# Minibinder design against UPF0102 protein IAB91_04435

Target, the Bacteroidales UPF0102 protein IAB91_04435: MDGKAKKKTGKEGEDEACRFLIDKGHTILERNWRSGHLEIDIISMDMDGIHFVEVKTRRPPMQGNPEESVTAGKQRRIAAAAARYLATRQGRAIGDMECMFDIISIIITGDGDKTVRYYPAAYYPVFV

Starting binder, 64 residues: MMTIEEIIEKFAKMLAKLLIFLAAVFEEKKEKGGEEEAKRIARRALEQFERNFKREIEEAIAEQ

Here is the predicted structure of the unmutated complex.
């Protein structure tokens, strides 16, 4: 039950994040992009540039809201993932655009309501 | 507030990047038998782009 519910919650959260970003004027380029152990939840583009988006989803009953921040260790992994993405054939095509690292927090309540909080350019990891 | 000309210029630059990106997606997927996935990616991305462009233009027209 809990494992199946968490998988459904994660999928619902990512689907909602994509809908939210599209409504904000983004074009979704990648979902669940992986290279080795590196992963990025959503990669999108808008008039401001490329967004590497981390999606955090929670469903009650639980204490508090999803974390709105990303740990320093997670930031390094996402930065490494972004650098590797920008080195791919398709990533190089857009690699001269501004790059931003965003967070979307989603809470899905028991009655199905979704609260979305979007933190564009939430952190600036060191690229290397 | 952007003018209609500014919106067209920004979206033209974004479209150029999107097309180069899609060309790279097709080249990569062709080698791995993923052409149908590349078509889906292209259709979805172009539909999202078109929707966003139309919305920005229509809003600018309504304000001018």
């Amino acid at each position: 039950m809990d494992g199946k519910a968490k998988k459904k919650t994660g999928k619902e959260g990512e689907d909602e994040a994509c809908r939210f970003l599209i409504d904000k004027g983004h074009t979704i380029l990648e979902r669940n992009w992986r290279s080795g152990h590196l992963e990025i939840d959503i990669i999108s583009m808008d008039m401001d540039g490329i967004h590497f988006v981390e999606v955090k989803t929670r469903r009650p009953p639980m204490q508090g809201n999803p974390e709105e921040s990303v740990t320093a260790g997670k930031q390094r992994r996402i930065a490494a993932a972004a650098a590797r993405y920008l080195a791919t054939r398709q990533g190089r095509a857009i690699g001269d655009m501004e790059c931003m690292f965003d967070i979307i927090s989603i809470i899905i309540t028991g009655d199905g309501d979704k609260t979305v909080r979007y933190y564009p350019a939430a952190y600036y990891p060191v690229f290397v | 507030m952007m003018t209609i000309e500014e919106i067209i210029e920004k979206f033209a630059k974004m479209l150029a990047k999107l097309l180069i990106f899609l060309a790279a997606v097709f080249e990569e997927k062709k080698e791995k038998g993923g052409e149908e996935e590349a078509k889906r990616i292209a259709r979805r991305a172009l539909e999202q782009f078109e929707r966003n462009f139309k919305r920005e233009i229509e809003e600018a027209i309504a304000e001018q």

The site combined nonpolar side chains with exposed backbone. Binder helix 1 ran from target M47 and M45, past L29, I94, D96 and M97, to R89 and Q90. On helix 2, binder Q48 and N52 hydrogen-bonded to the backbone of target G25, H26 and I28. All structures and binding changes were computed, and none was checked by experiment. Each mutant was compared with its parent, the best design up to then.

## Helix 1 and the target's 89–97 stretch

I20->L/E28->Q was a poorer predicted binder and was dropped. Binder I20 had rested on target A93, while E28 grazed target R89 and Q90. The mutant could not be placed reliably, so no new contacts explained the decline.

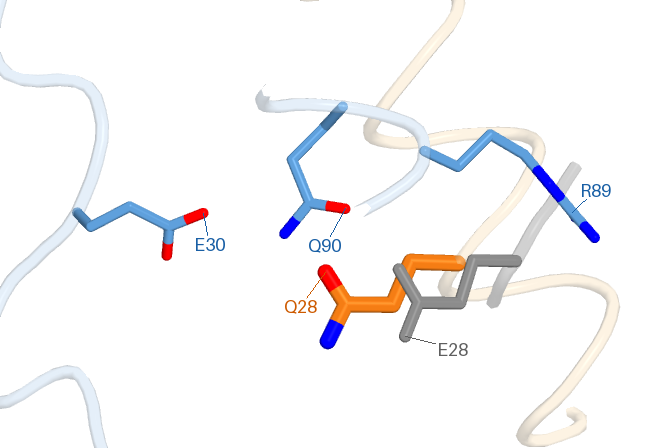
E28->Q laid onto the parent's pose near target E30, R89 and Q90, with the old side chain gray, the new orange and target residues blue. Each close-up shows one of several predicted models, with close polar atoms joined by dashes; the text counts only contacts that most of the models share.

The predicted effect of K17->Y/F21->Y was neutral, and the parent stayed. Y17 exchanged a salt bridge to target D96 for a hydrogen bond and wider packing. Y21 added hydrogen bonds to target E30 and the L29 backbone. Lost packing, of binder L18 on target M45 and binder Q48 on target I28, may have offset these gains.

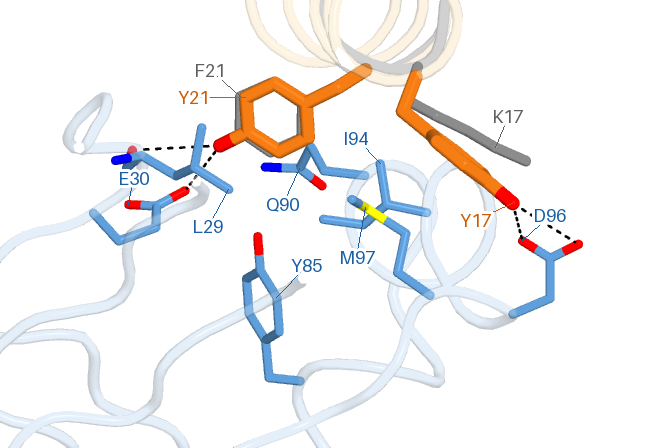
K17->Y/F21->Y with target L29, E30, Q90, I94, D96 and M97.

K17->Y/G34->K gave a better predicted binder, which became the parent. Y17 gave up the salt bridge and lay against target I94, D96 and M97, and binder E28 gained a hydrogen bond to target Q90. Position 34, on helix 2, had no lasting contact either way. An aromatic ring plausibly suited the partly nonpolar patch, though neither replacement was tested alone.

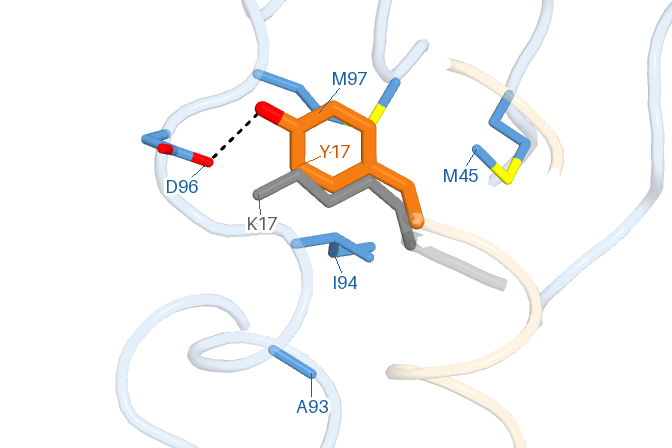
K17->Y beside target I94, D96 and M97.

F21->D/A24->Y had a strongly negative predicted effect and was discarded. F21 had sat among target L29, Q90 and I94, and A24 against target R89 and Q90. No dependable pose emerged. A charge in nonpolar surroundings or a bulky ring in alanine's space could each have been responsible.

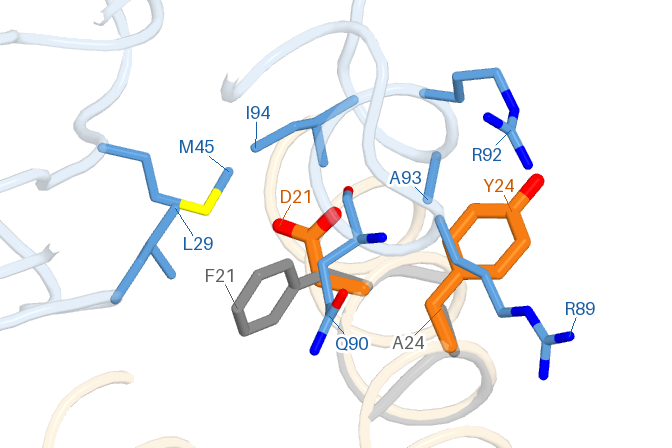
F21->D/A24->Y laid onto the parent's pose, with target L29, R89, Q90 and I94.

## The target's strands and the M47 loop

A45->E/Q48->E, on helix 2, was a much poorer predicted binder and was not kept. A45 had only brushed target T27, whereas E45 pressed against T27 and L29. E48 retained glutamine's contacts with target I22 and the I28 backbone. The cost of partly burying a carboxylate may have outweighed the added packing.

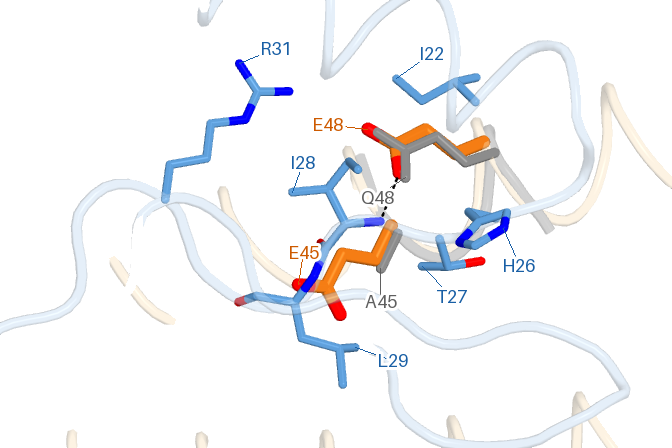
A45->E/Q48->E with target I22, T27, I28 and L29.

For L18->W/E27->D, the predicted effect was strongly negative, leaving the parent in place. In helix 1, W18 left target T27, kept M45 and reached D46 and M47, bonding to the D46 backbone. The binder shifted, and its M2 and K10 lost target M47. The shorter D27 lost the salt bridge to target R89. Either disruption could have mattered.

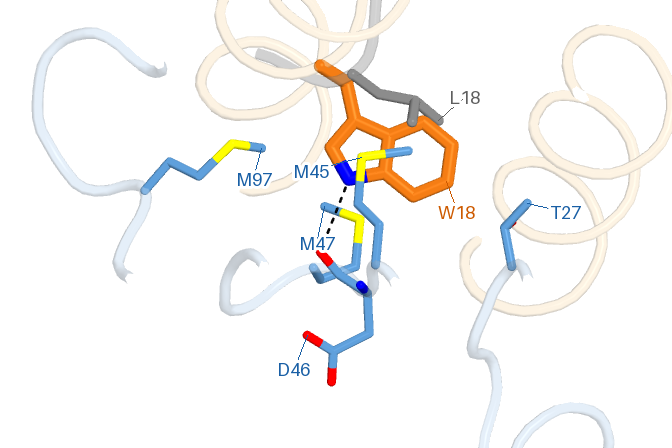
L18->W with target T27, M45, D46 and M47, the parent laid onto the new pose.

## Around target R89 and A93, and along helix 2

A24->Q/R55->L was rejected as a far poorer predicted binder. A24 had fitted against target R89 and Q90, and R55 had hydrogen-bonded to the backbone of target D23. The mutant had no trustworthy pose, but glutamine may have crowded the first spot, and leucine's side chain could not supply the bond.

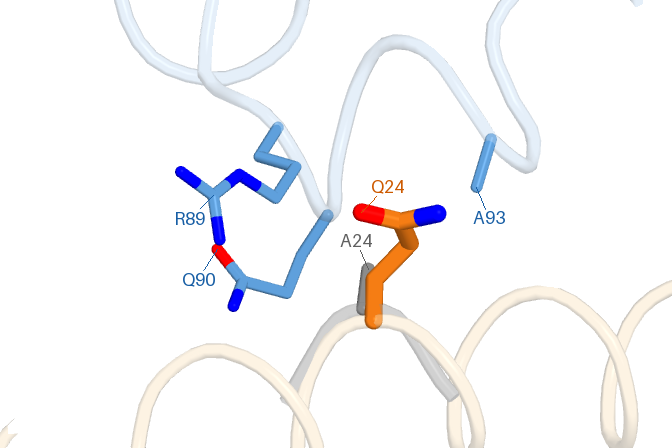
A24->Q near target R89, Q90 and A93.

E28->D/F49->L had a positive predicted effect and was carried forward. D28 lost the hydrogen bond to target Q90 and only skimmed R89, while position 49 stayed at the fringe of target T27. These contacts did not explain the gain.

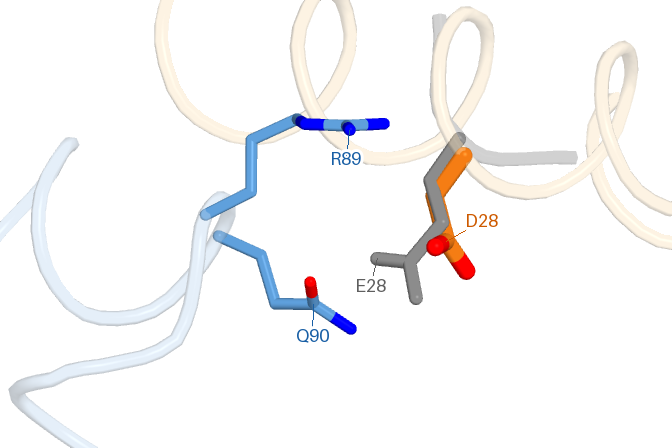
E28->D beside target R89 and Q90.

F21->L/A24->L/E31->D produced a much poorer predicted binder and was set aside. It altered three helix 1 contacts: the ring on target L29, Q90 and I94, the alanine on target R89 and Q90, and a salt bridge to R89. Without a reliable pose, reduced packing, crowding and a shorter acid all remained possible causes.

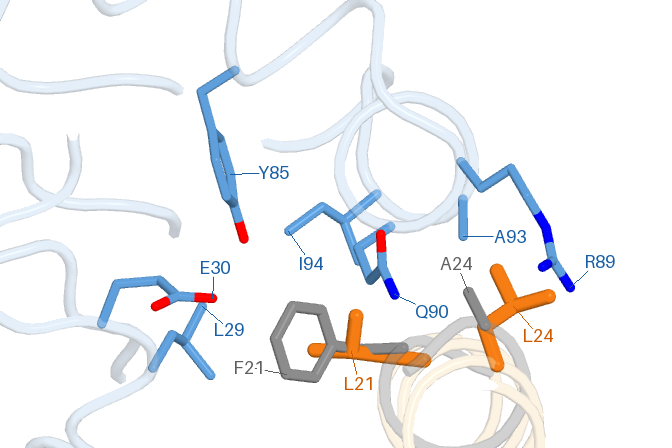
F21->L/A24->L with target L29, R89, Q90 and I94.

With I20->G/R40->E, the predicted effect was positive, and this mutant became the parent. Glycine gave up most of the packing on target A93, and position 40, on helix 2, had no persistent contact before or after. The contacts offered no explanation, and glycine ordinarily destabilizes a helix.

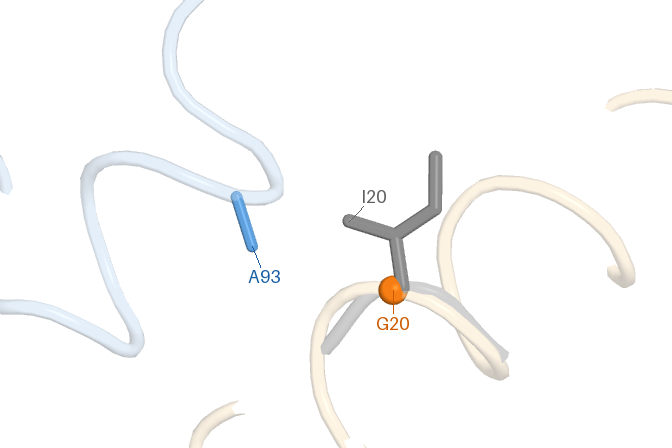
I20->G opposite target A93.

## The target's 22–30 stretch and its neighbors

D28->V/N52->Q was a poorer predicted binder, so the parent stood. V28 leaned on target R89, but binder E27 stopped packing there, and binder M2 and F11 lost target M47. Q52 still touched target G25 but lacked asparagine's bonds to the G25 and H26 backbone. Its extra methylene may have misplaced the amide.

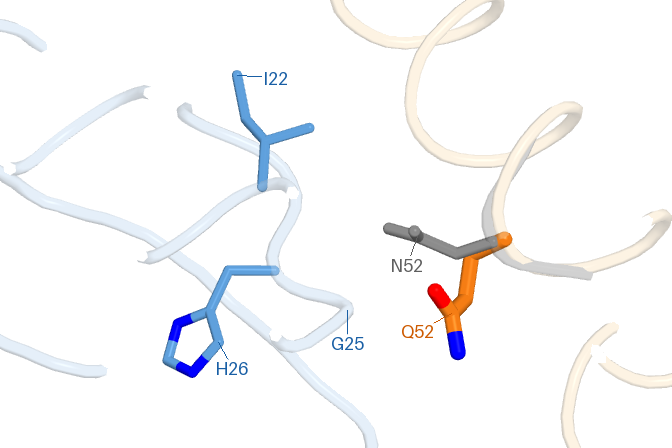
N52->Q with target I22, G25 and H26.

The predicted effect of G20->P/Q48->E was negative, and neither replacement was kept. P20, like glycine, hardly reached target A93. E48 held target I22 and the I28 backbone but lost T27. Helix 1 gained contact with target Q90 while losing some with M47 and D96, possibly because proline distorted it.

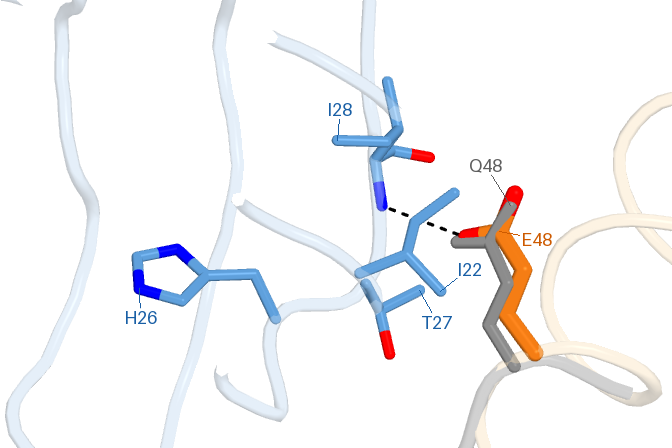
Q48->E beside target I22, H26, T27 and I28.

F21->Y/L49->F made a poorer predicted binder and was dropped. Y21 again bonded to target E30 and the L29 backbone, and also packed against I94, while position 49 still only grazed target T27. The added contacts did not explain the decline, although stripping water from the hydroxyl may have cancelled their benefit.

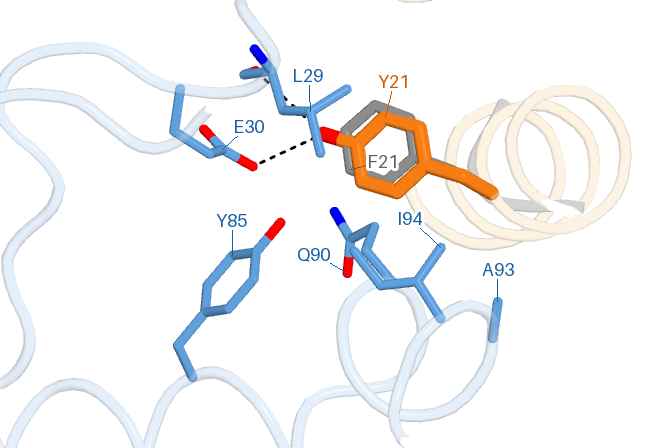
F21->Y among target L29, E30, Q90 and I94.

## Target M47, I22 and R89

M2->L/F11->K/L49->F was a better predicted binder and took over as parent. L2, in the N-terminal loop, largely withdrew from target M47, while K11 on helix 1 kept that contact, presumably through its aliphatic stem. F49 remained marginal to target T27. Binder N52 moved one backbone bond from target G25 to I22. Exchanging an edge aromatic for a soluble residue may have helped, but no replacement was isolated.

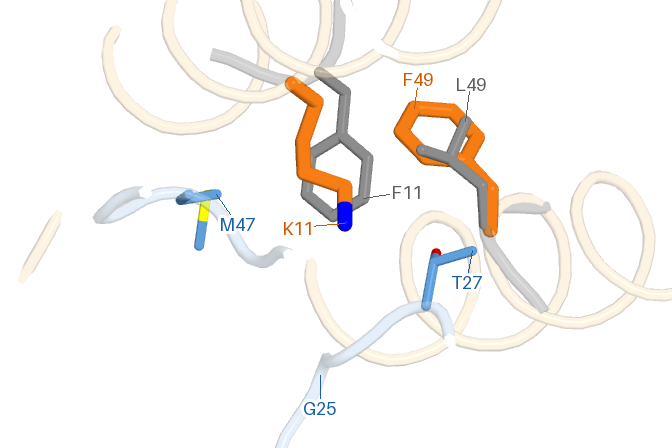
F11->K/L49->F with target G25, T27 and M47.

Q48->E/R51->G left predicted binding about the same and was not adopted. E48 preserved the contacts with target I22 and I28, and G51 lost only glancing ones with target I22 and D23. Glutamate thus seemed tolerable at 48, suggesting that its earlier partners, A45->E and G20->P, contributed to those declines.

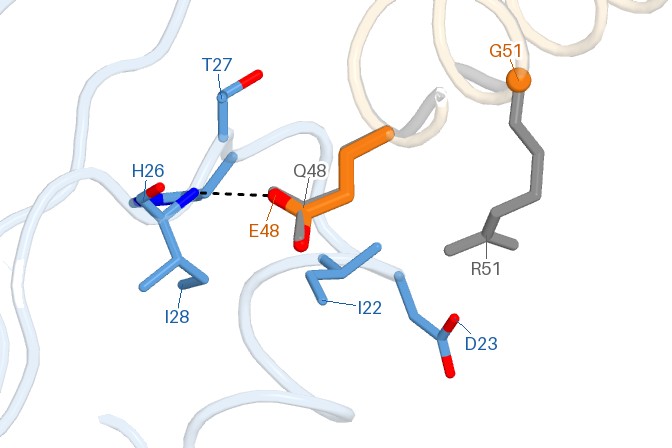
Q48->E/R51->G near target I22, D23 and I28.

Y17->I/L18->R had a negative predicted effect and was discarded. I17 retained target M97 but lost I94 and D96. R18 left target T27 and bonded to the D46 and M47 backbone. The pose moved, taking binder K10 and K11 off target M47. As with tryptophan, a large residue at 18 may have displaced the helix.

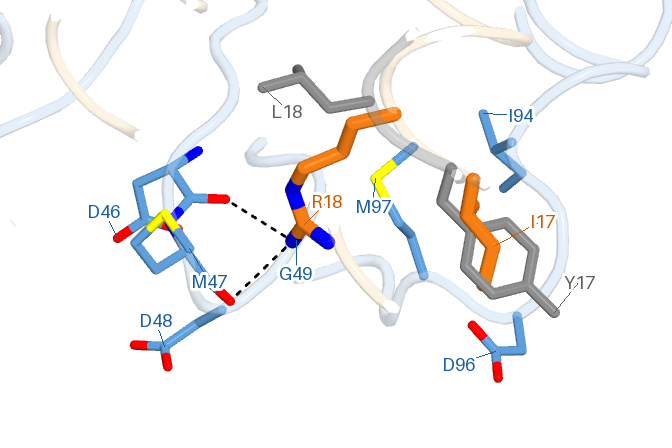
Y17->I/L18->R with target D46, M47, I94, D96 and M97, the parent laid onto the new pose.

E27->G/E31->R was neither a better nor a poorer predicted binder, and the parent remained. Both salt bridges to target R89 disappeared, and R31 put a like charge beside it, while binder L2 gained packing on target M47. The bridges apparently contributed little, perhaps because water screened them.

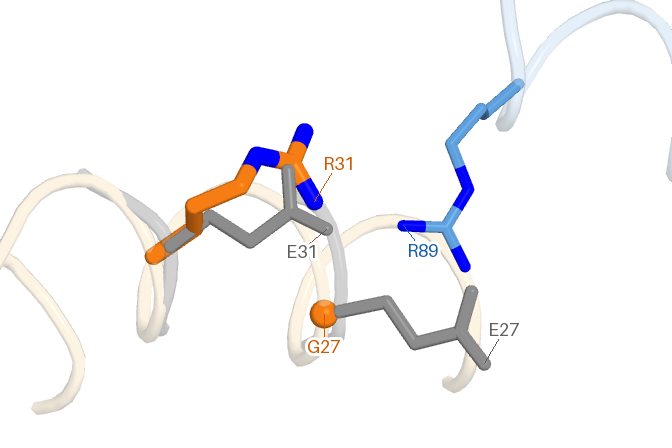
E27->G/E31->R beside target R89.

## The whole interface

The best design was the M2->L/F11->K/L49->F mutant, a far better predicted binder than the start. Altogether it carried M2->L/F11->K/K17->Y/I20->G/E28->D/G34->K/R40->E, with position 49 back at phenylalanine.

Final binder: MLTIEEIIEKKAKMLAYLLGFLAAVFEDKKEKGKEEEAKEIARRALEQFERNFKREIEEAIAEQ

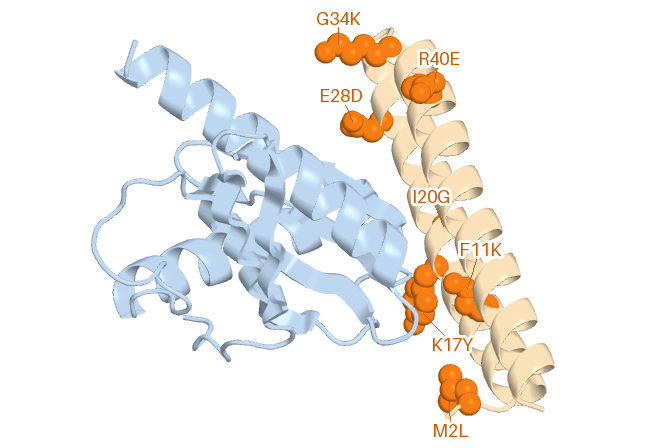
The final complex, with the target pale blue, the binder pale orange and side chains that differ from the start as orange spheres.

Because replacements always came in groups, preferences at single positions were inferences. On helix 1, the predictions favored tyrosine at 17 over target I94, D96 and M97, phenylalanine at 21 against target L29 and Q90, and a small alanine at 24 beside target R89 and Q90. They also favored leucine at 18, with binder K10, K11 and M14 covering target M47. On helix 2, they favored polar side chains that reached the target's backbone: binder Q48 to I28, N52 to I22 and H26, and R55 to D23. The salt bridges to target R89 appeared dispensable.

The predictions disfavored mutants with bulk at 18 or 24, a nonaromatic residue at 21, proline at 20, glutamate at 45 or a longer amide at 52. Extra hydrogen bonds from positions 18 and 21 never came with a predicted gain.